A nanobody against a methyltransferase DNA-binding domain

The surface this nanobody covers is a largely nonpolar helix face, flanked by a pair of prolines, a tryptophan and a charged loop. It belongs to the methylated-DNA-[protein]-cysteine S-methyltransferase DNA binding domain-containing protein of Terasakiispira papahanaumokuakeensis.

Target sequence: MSPGLARLVEVLALLPPGRLMTYGELARQAALGSPRMSARLLGQLPDRERLPWWRIVNAQRRISEHGAQDEQHQRLAEEGLLPDTRGRYPISAFWP

Starting nanobody: EVQLVESGGGLVQAGGSLRLSCVASGITLSNNINAWYRQPPGNERDWVATIYNSRTAYADSVKGRFTVSRDNAKNTLYLQMNSLEPEDTATYYCWDEYNKIWGQGTLVTVSS

Predicted complex (target, then binder):
Amino acid sequence: MSPGLARLVEVLALLPPGRLMTYGELARQAALGSPRMSARLLGQLPDRERLPWWRIVNAQRRISEHGAQDEQHQRLAEEGLLPDTRGRYPISAFWP
Amino acid sequence: EVQLVESGGGLVQAGGSLRLSCVASGITLSNNINAWYRQPPGNERDWVATIYNSRTAYADSVKGRFTVSRDNAKNTLYLQMNSLEPEDTATYYCWDEYNKIWGQGTLVTVSS
Repeated sequence: MSPGLARLVEVLALLPPGRLMTYGELARQAALGSPRMSARLLGQLPDRERLPWWRIVNAQRRISEHGAQDEQHQRLAEEGLLPDTRGRYPISAFWP
Repeated sequence: EVQLVESGGGLVQAGGSLRLSCVASGITLSNNINAWYRQPPGNERDWVATIYNSRTAYADSVKGRFTVSRDNAKNTLYLQMNSLEPEDTATYYCWDEYNKIWGQGTLVTVSS
């Protein structure tokens, strides 16, 4: 596992249920160079079922188009998170 | 079957300490995301602390007073609670993220 991926996994694992983080904040906390790097590394997670990748959304507080958008929506809904009519998740849900 | 069982709750005076335990059976806690939550009487369940490998995170209300830890040899999650305050009164629950299971809870009552 690359050092960047290992750091991302440690940050991601501490993100609680029902809470969200942006790609940019994930990158900052994991000491990655950009939000795009955090998105790339999320695609490389070693254990997609154990790590809460679905709690990461874009800077507009919306789910990005990445191919698993329906699954992400469903998992967030199971945690009590629903977007508004414009697809935006509540500011109050963002961690930290 | 997979089970989490909390213990160590009780009545304690303000300023006191308690250590909660959560014993897992049917799963191995190492490399899992584990957390403590608490539900004050008449309120919703609130996040308290999370542990993953050697990393921990805490709710602001407990930071500096509570410590989460894990003993992999005993397959047990701990919460050390110091400087307890009446507002810490709640049922405390153990959580395993991978298996999506809760323990049954252990009641902590902090009297003034």

All structures and outcomes here come from computation, with no assay behind them. Numbering runs sequentially along each chain and follows no antibody scheme.

At the start, the binder's CDR2 lies along the target helix at Val9, Glu10, Ala13 and Leu14, and its framework covers target Pro16, Pro17 and Trp95. CDR1 and CDR3 meet the loop around target Arg50. Both chains have an Arg55, so the two need keeping apart. Every swap is made in the binder, on the current lead, which is initially the starting design.

The first candidate, E97W, replaces a CDR3 glutamate that forms a salt bridge with target Arg55 and sits near the like-charged target Glu79. Computed binding goes down sharply, and the binder cannot be placed reliably. Losing the ion pair and adding a bulky ring probably outweigh any relief from repulsion.

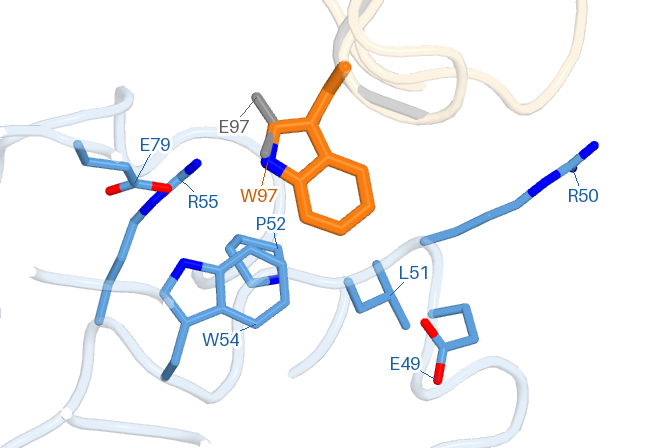
E97W laid onto the earlier pose near target Arg50, Arg55 and Glu79, with the old side chain gray, the new one orange and target residues blue. Each close-up shows one of several predicted models, with close polar atoms joined by dashes; the text counts only contacts that most of the models share.

R55A with E97Q alters two salt bridges: that of binder Arg55 in CDR2, which pairs with target Glu10 and lies against Leu14, and that of binder Glu97 with target Arg55. The candidate ranks lower. Its pose is uncertain, and either lost charge could be responsible.

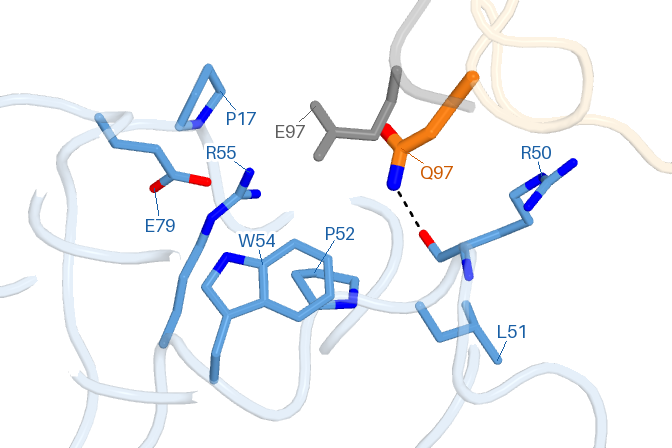
E97Q beside target Arg50, Trp54, Arg55 and Glu79.

N32W, R55Y and A57V come together. In CDR1, Asn32 hydrogen-bonds to target Arg50, while binder Arg55 pairs with target Glu10 and shares target Leu14 with Ala57. This is expected to be a much weaker binder, with no dependable pose. Two new rings and a branched side chain may crowd the interface, though their effects cannot be separated.

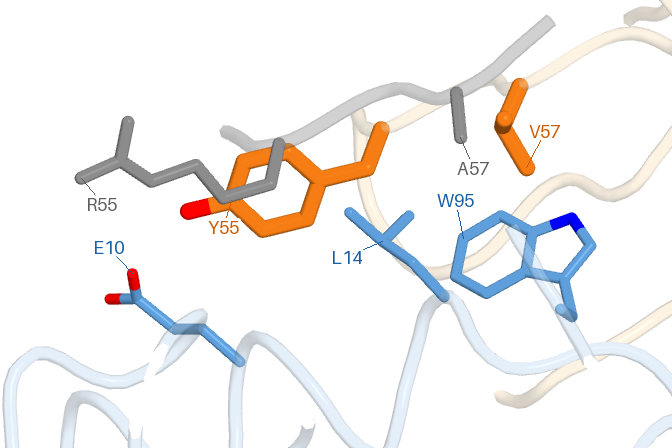
R55Y and A57V with target Glu10, Leu14 and Trp95.

The next candidate combines N31G, R55A and T56A. Binder Asn31 grazes target Arg50, binder Arg55 makes its bridge to target Glu10, and Thr56 just reaches target Leu14. Computed binding goes up, making this the current lead. Ala55 still rests against Glu10, Ala56 stays at the edge of Leu14, and Gly31 has no consistent contact. The Glu10 salt bridge is evidently dispensable here, which points to E97Q as the likelier problem in the earlier pair.

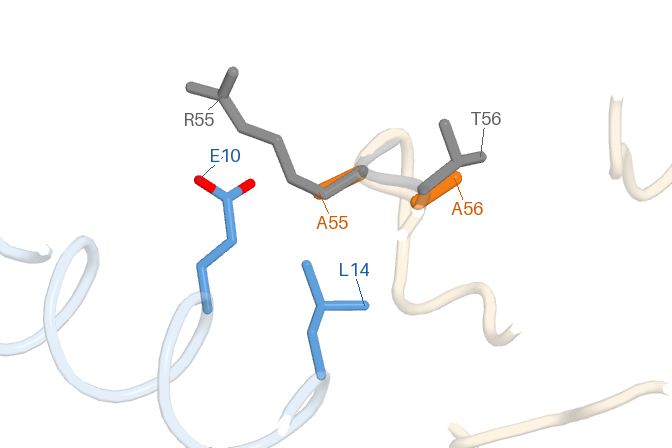
R55A and T56A next to target Glu10 and Leu14.

I51T, E97L and Y98R change a CDR2 isoleucine that brushes target Leu14, the glutamate paired with target Arg55, and a CDR3 tyrosine lying against target Arg50. The set is predicted to be strongly deleterious. No trustworthy pose emerges, but removing an acid and adding a base beside two target arginines is plausibly a poor electrostatic match.

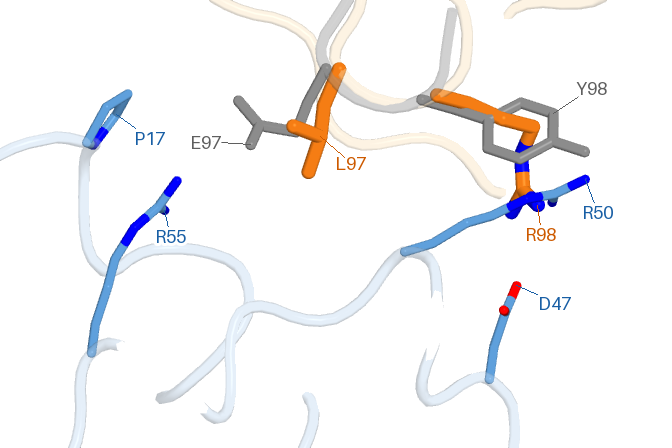
E97L and Y98R laid onto the earlier pose, with target Pro17, Asp47, Arg50 and Arg55.

N32P and Y98D both concern target Arg50, which binder Asn32 now touches only lightly and Tyr98 leans on. Computed binding goes down. Both new residues contact Arg50, and Asp98 forms a salt bridge with it, but Asp98 also approaches the like-charged target Asp47, and binder Glu97 loses its bridge to target Arg55. Those changes, or a proline constraining CDR1, could offset the new pairing.

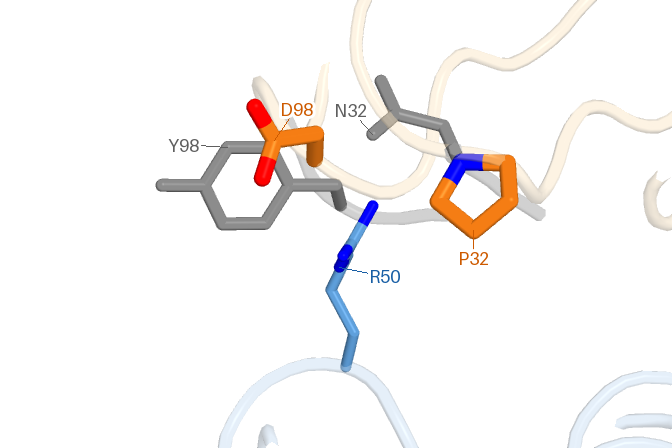
Y98D and N32P around target Arg50.

G31N, A56T and N99T restore two starting residues and alter one in CDR3. Binder Gly31 and Asn99 have no steady partner, and Ala56 skims target Leu14. The candidate ranks higher and becomes the current lead, differing from the start by R55A and N99T. The new side chains make marginal contact at most. Elsewhere, binder Tyr52 trades target Glu10 for Leu51, and Tyr98 picks up target Glu49, so the benefit may be an indirect matter of how the loops settle.

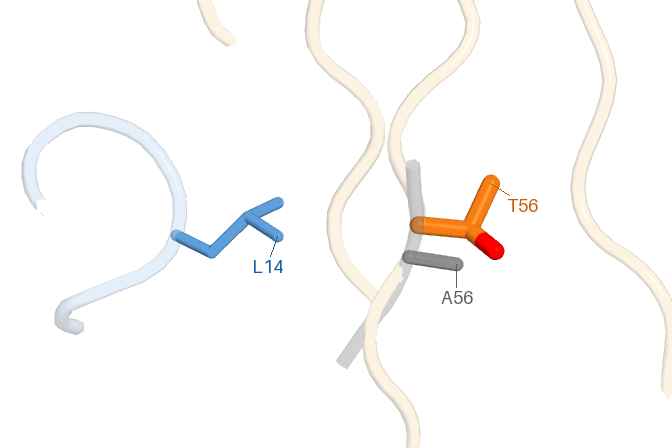
A56T beside target Leu14.

A55V, E97Q and Y98V replace the alanine against target Glu10 and Leu14, the glutamate bridging to target Arg55, and the tyrosine over target Glu49 and Arg50. A far weaker binder is expected, and its placement is unresolved. Neutralizing position 97 is again a suspect, although either valine could contribute.

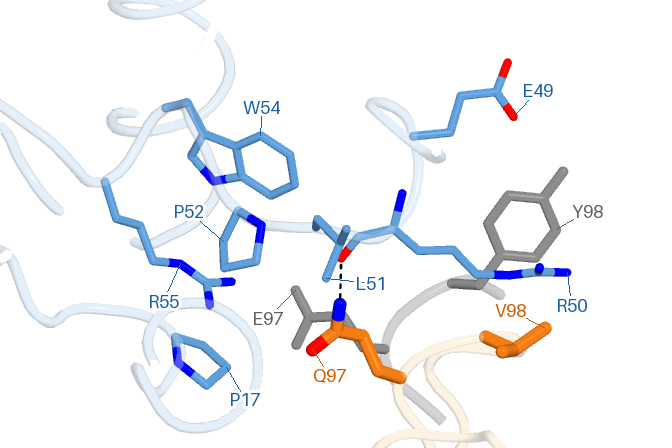
E97Q and Y98V near target Glu49, Arg50 and Arg55.

Y52T acts alone on the CDR2 tyrosine that covers target Val9, Ala13 and Leu51. Computed binding falls steeply, leaving no reliable pose. Threonine is probably too short to cover the nonpolar patch that the ring spans.

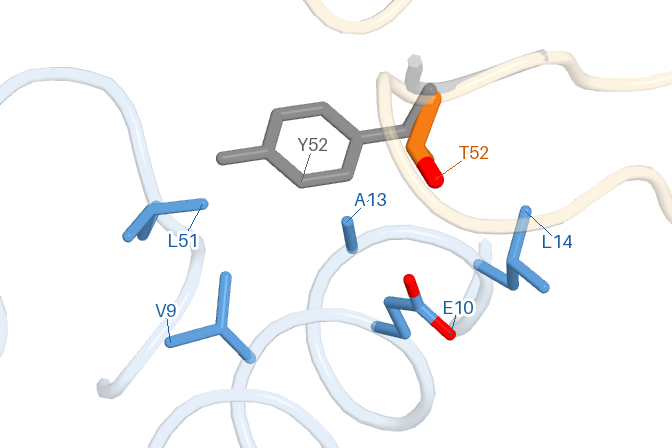
Y52T laid onto the earlier pose, with target Val9, Glu10, Ala13, Leu14 and Leu51.

E97D, Y98D and K100W all fall in CDR3. Glu97 pairs with target Arg55, Tyr98 lies over target Glu49 and Arg50, and Lys100 puts a positive charge near target Arg55. This candidate ranks far lower and has no well-defined position on the target. The charges look suitable on paper, so the shorter reach of Asp97 or the bulk of Trp100 may be at fault.

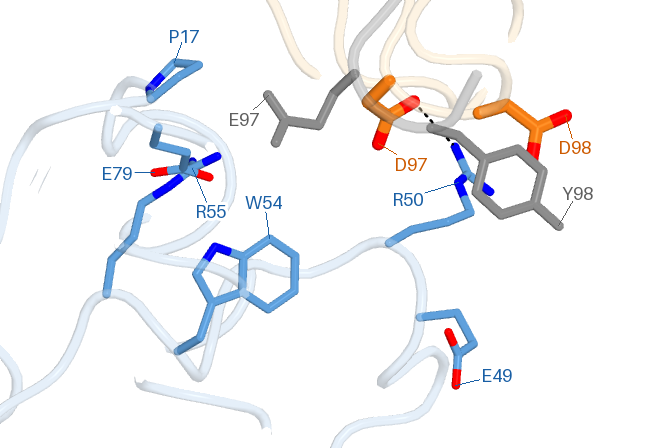
E97D and Y98D with target Glu49, Arg50, Arg55 and Glu79.

Y52M and T56S exchange the ring on target Val9, Ala13 and Leu51 and the threonine at the fringe of target Leu14. The pair is predicted to be highly deleterious, and the pose is doubtful. Given Y52T, losing the flat, rigid ring is the likelier cause, though the serine is not tested separately.

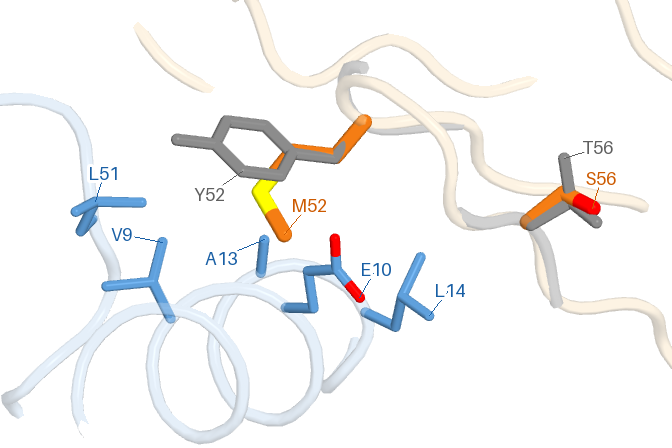
Y52M and T56S laid onto the earlier pose, near target Val9, Ala13, Leu14 and Leu51.

I33L and E97I involve a CDR1 isoleucine seated against target Ala13 and Pro52, and the glutamate paired with target Arg55. Computed binding drops a long way, with no pose firm enough to read. A nonpolar residue at 97 cannot complement the nearby arginines, and leucine's different branching may add to the cost.

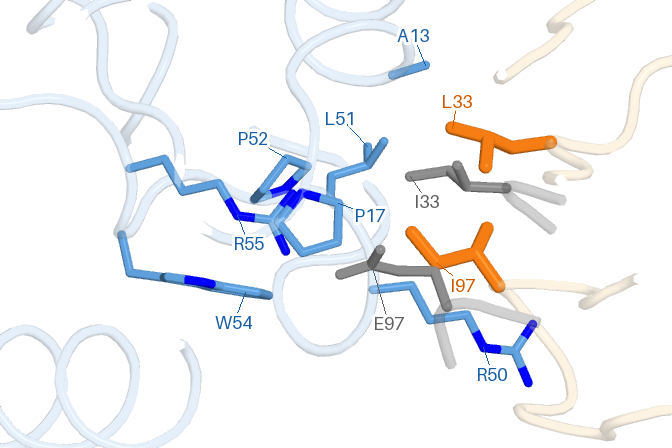
I33L and E97I among target Ala13, Arg50, Pro52 and Arg55.

Y98D now appears by itself, replacing the tyrosine on target Glu49 and Arg50. It is expected to give a stronger binder and joins the current lead. Asp98 lies against Arg50 and forms a salt bridge with it, the likely source of the gain. That arginine also acquires a backbone hydrogen bond from binder Asn31 and contact with Ile33, while binder Tyr37 meets target Pro17. In exchange, binder Asn32 loses its hydrogen bond to Arg50, Tyr52 leaves target Leu51, and Glu97 gives up its bridge to target Arg55. The earlier losses involving Y98D probably reflect the swaps that accompanied it.

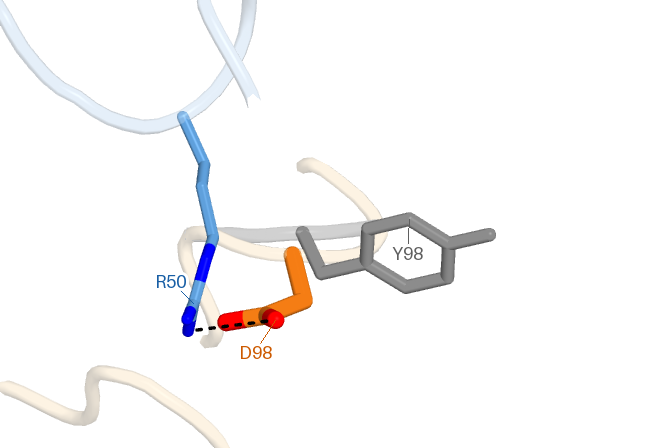
Y98D at target Arg50, with the old binder laid onto the new pose.

I33P, Y52F and D98E alter the isoleucine between target Ala13 and Arg50, the tyrosine on target Val9, Glu10 and Ala13, and the aspartate paired with Arg50. The result ranks much lower and cannot be positioned with confidence. Proline may distort CDR1, but the missing hydroxyl and the longer acid are not cleared of blame.

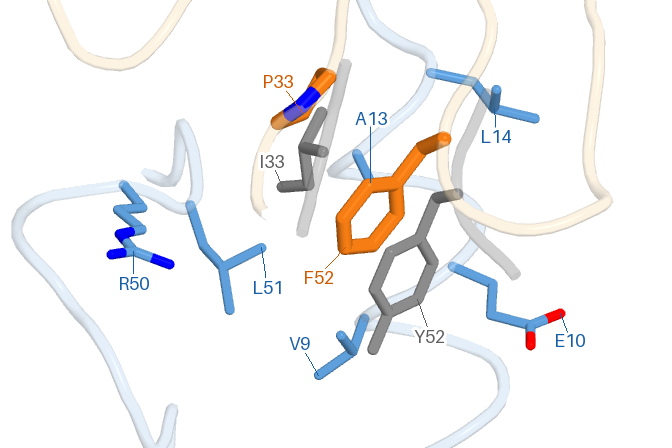
Y52F and I33P with target Val9, Glu10, Ala13 and Arg50.

I33L, A55G and T56S change residues that respectively contact target Ala13 and Arg50, rest on Glu10, and graze Leu14. Computed binding goes down heavily, and the pose becomes uncertain. Each swap is chemically modest, but together they may loosen the fit to the helix and make CDR2 more flexible.

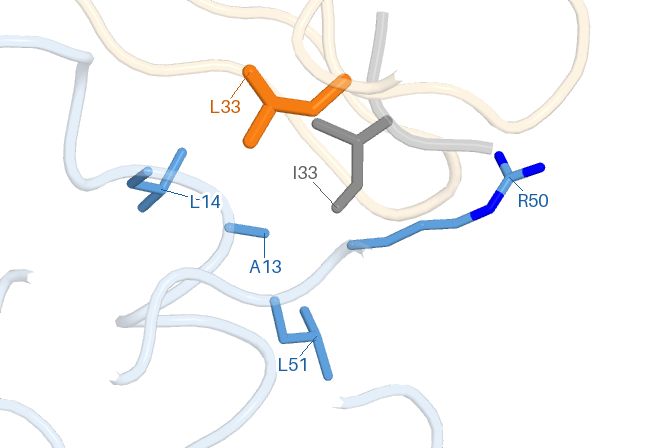
I33L near target Ala13, Leu14, Arg50 and Leu51.

T50N and A55L sit in CDR2, where Thr50 presses on target Leu14 and Ala55 on target Glu10. This is expected to be a much weaker binder, again without a credible pose. Asparagine may be too polar for Leu14, or the branched leucine may fit poorly at 55.

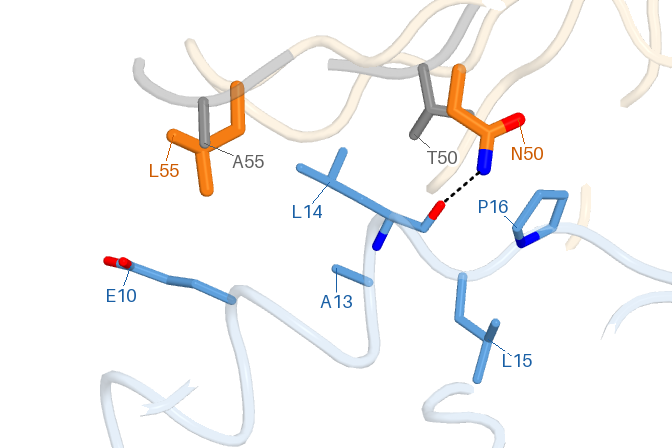
T50N and A55L along target Glu10, Ala13, Leu14 and Pro16.

T56A, Y58F and D98G replace two residues in glancing contact with target Leu14 and Trp95, respectively, and the aspartate bridged to target Arg50. The combination is predicted to be strongly deleterious. Ala56 and Phe58 keep their light contacts, whereas Gly98 has no stable contact at all, so the lost interaction with Arg50 is the most plausible explanation.

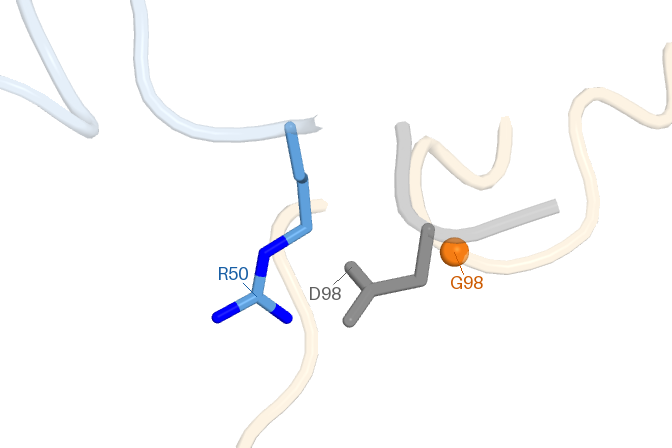
D98G beside target Arg50.

N31G and T99N change an asparagine whose backbone hydrogen-bonds to target Arg50 and a threonine with no regular partner. The candidate ranks higher and is carried forward. Gly31 keeps the hydrogen bond, which needs no side chain, and Asn99 still has no steady contact. The contacts do not explain the gain, and since the reverse swaps were part of an earlier improvement, the preference may depend on context.

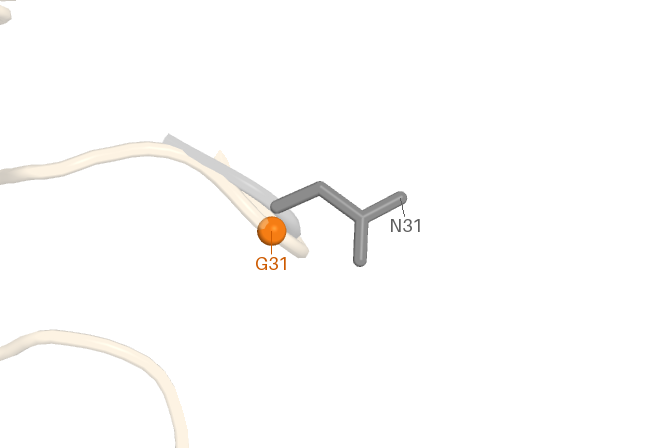
N31G, with no target residue close enough to be drawn.

That candidate is the best design overall. It carries N31G, R55A and Y98D relative to the start, ranks far higher than the start, and has a confidently predicted interface.

Final nanobody: EVQLVESGGGLVQAGGSLRLSCVASGITLSGNINAWYRQPPGNERDWVATIYNSATAYADSVKGRFTVSRDNAKNTLYLQMNSLEPEDTATYYCWDEDNKIWGQGTLVTVSS

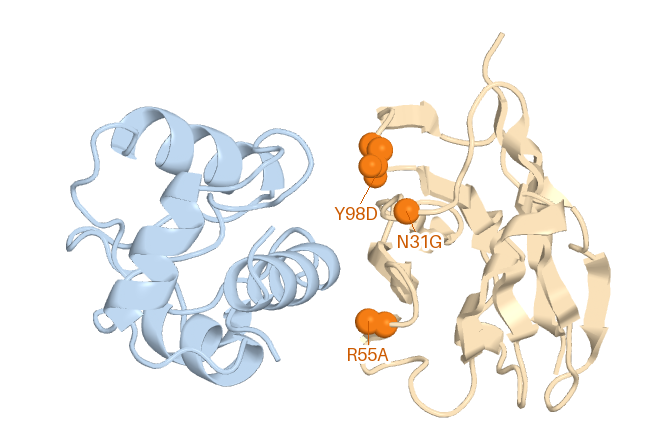
The whole final complex, with the target pale blue, the binder pale orange and the side chains that differ from the start as orange spheres.

The predictions favor a binder that fits closely over the helix and offers acidic side chains to the arginine-bearing loop. On the helix, that means Tyr52 across target Val9, Glu10 and Ala13, Ile33 between target Ala13 and Arg50, and the small Thr50 and Ala57 on target Leu14. Alanine suffices at binder position 55, with no salt bridge to Glu10. Of these, only the tyrosine is tested by a single swap. Framework Tyr37 and Trp47 supply aromatic cover for the patch of target Pro16, Pro17 and Trp95, though neither is ever varied.

At the loop, the favored arrangement surrounds target Arg50 with a salt bridge from Asp98, contact from Glu97 and a backbone hydrogen bond from position 31, while Lys100 hydrogen-bonds to the backbone of target Glu49. Glu97 is worth keeping even though its original salt bridge is gone, because every candidate that replaces it ranks lower. The predictions argue most clearly against losing the ring at 52 or removing the acids at 97 and 98. More tentatively, since the evidence comes from combined swaps, they also disfavor prolines in CDR1, leucine at 33, and branched or aromatic side chains at 55.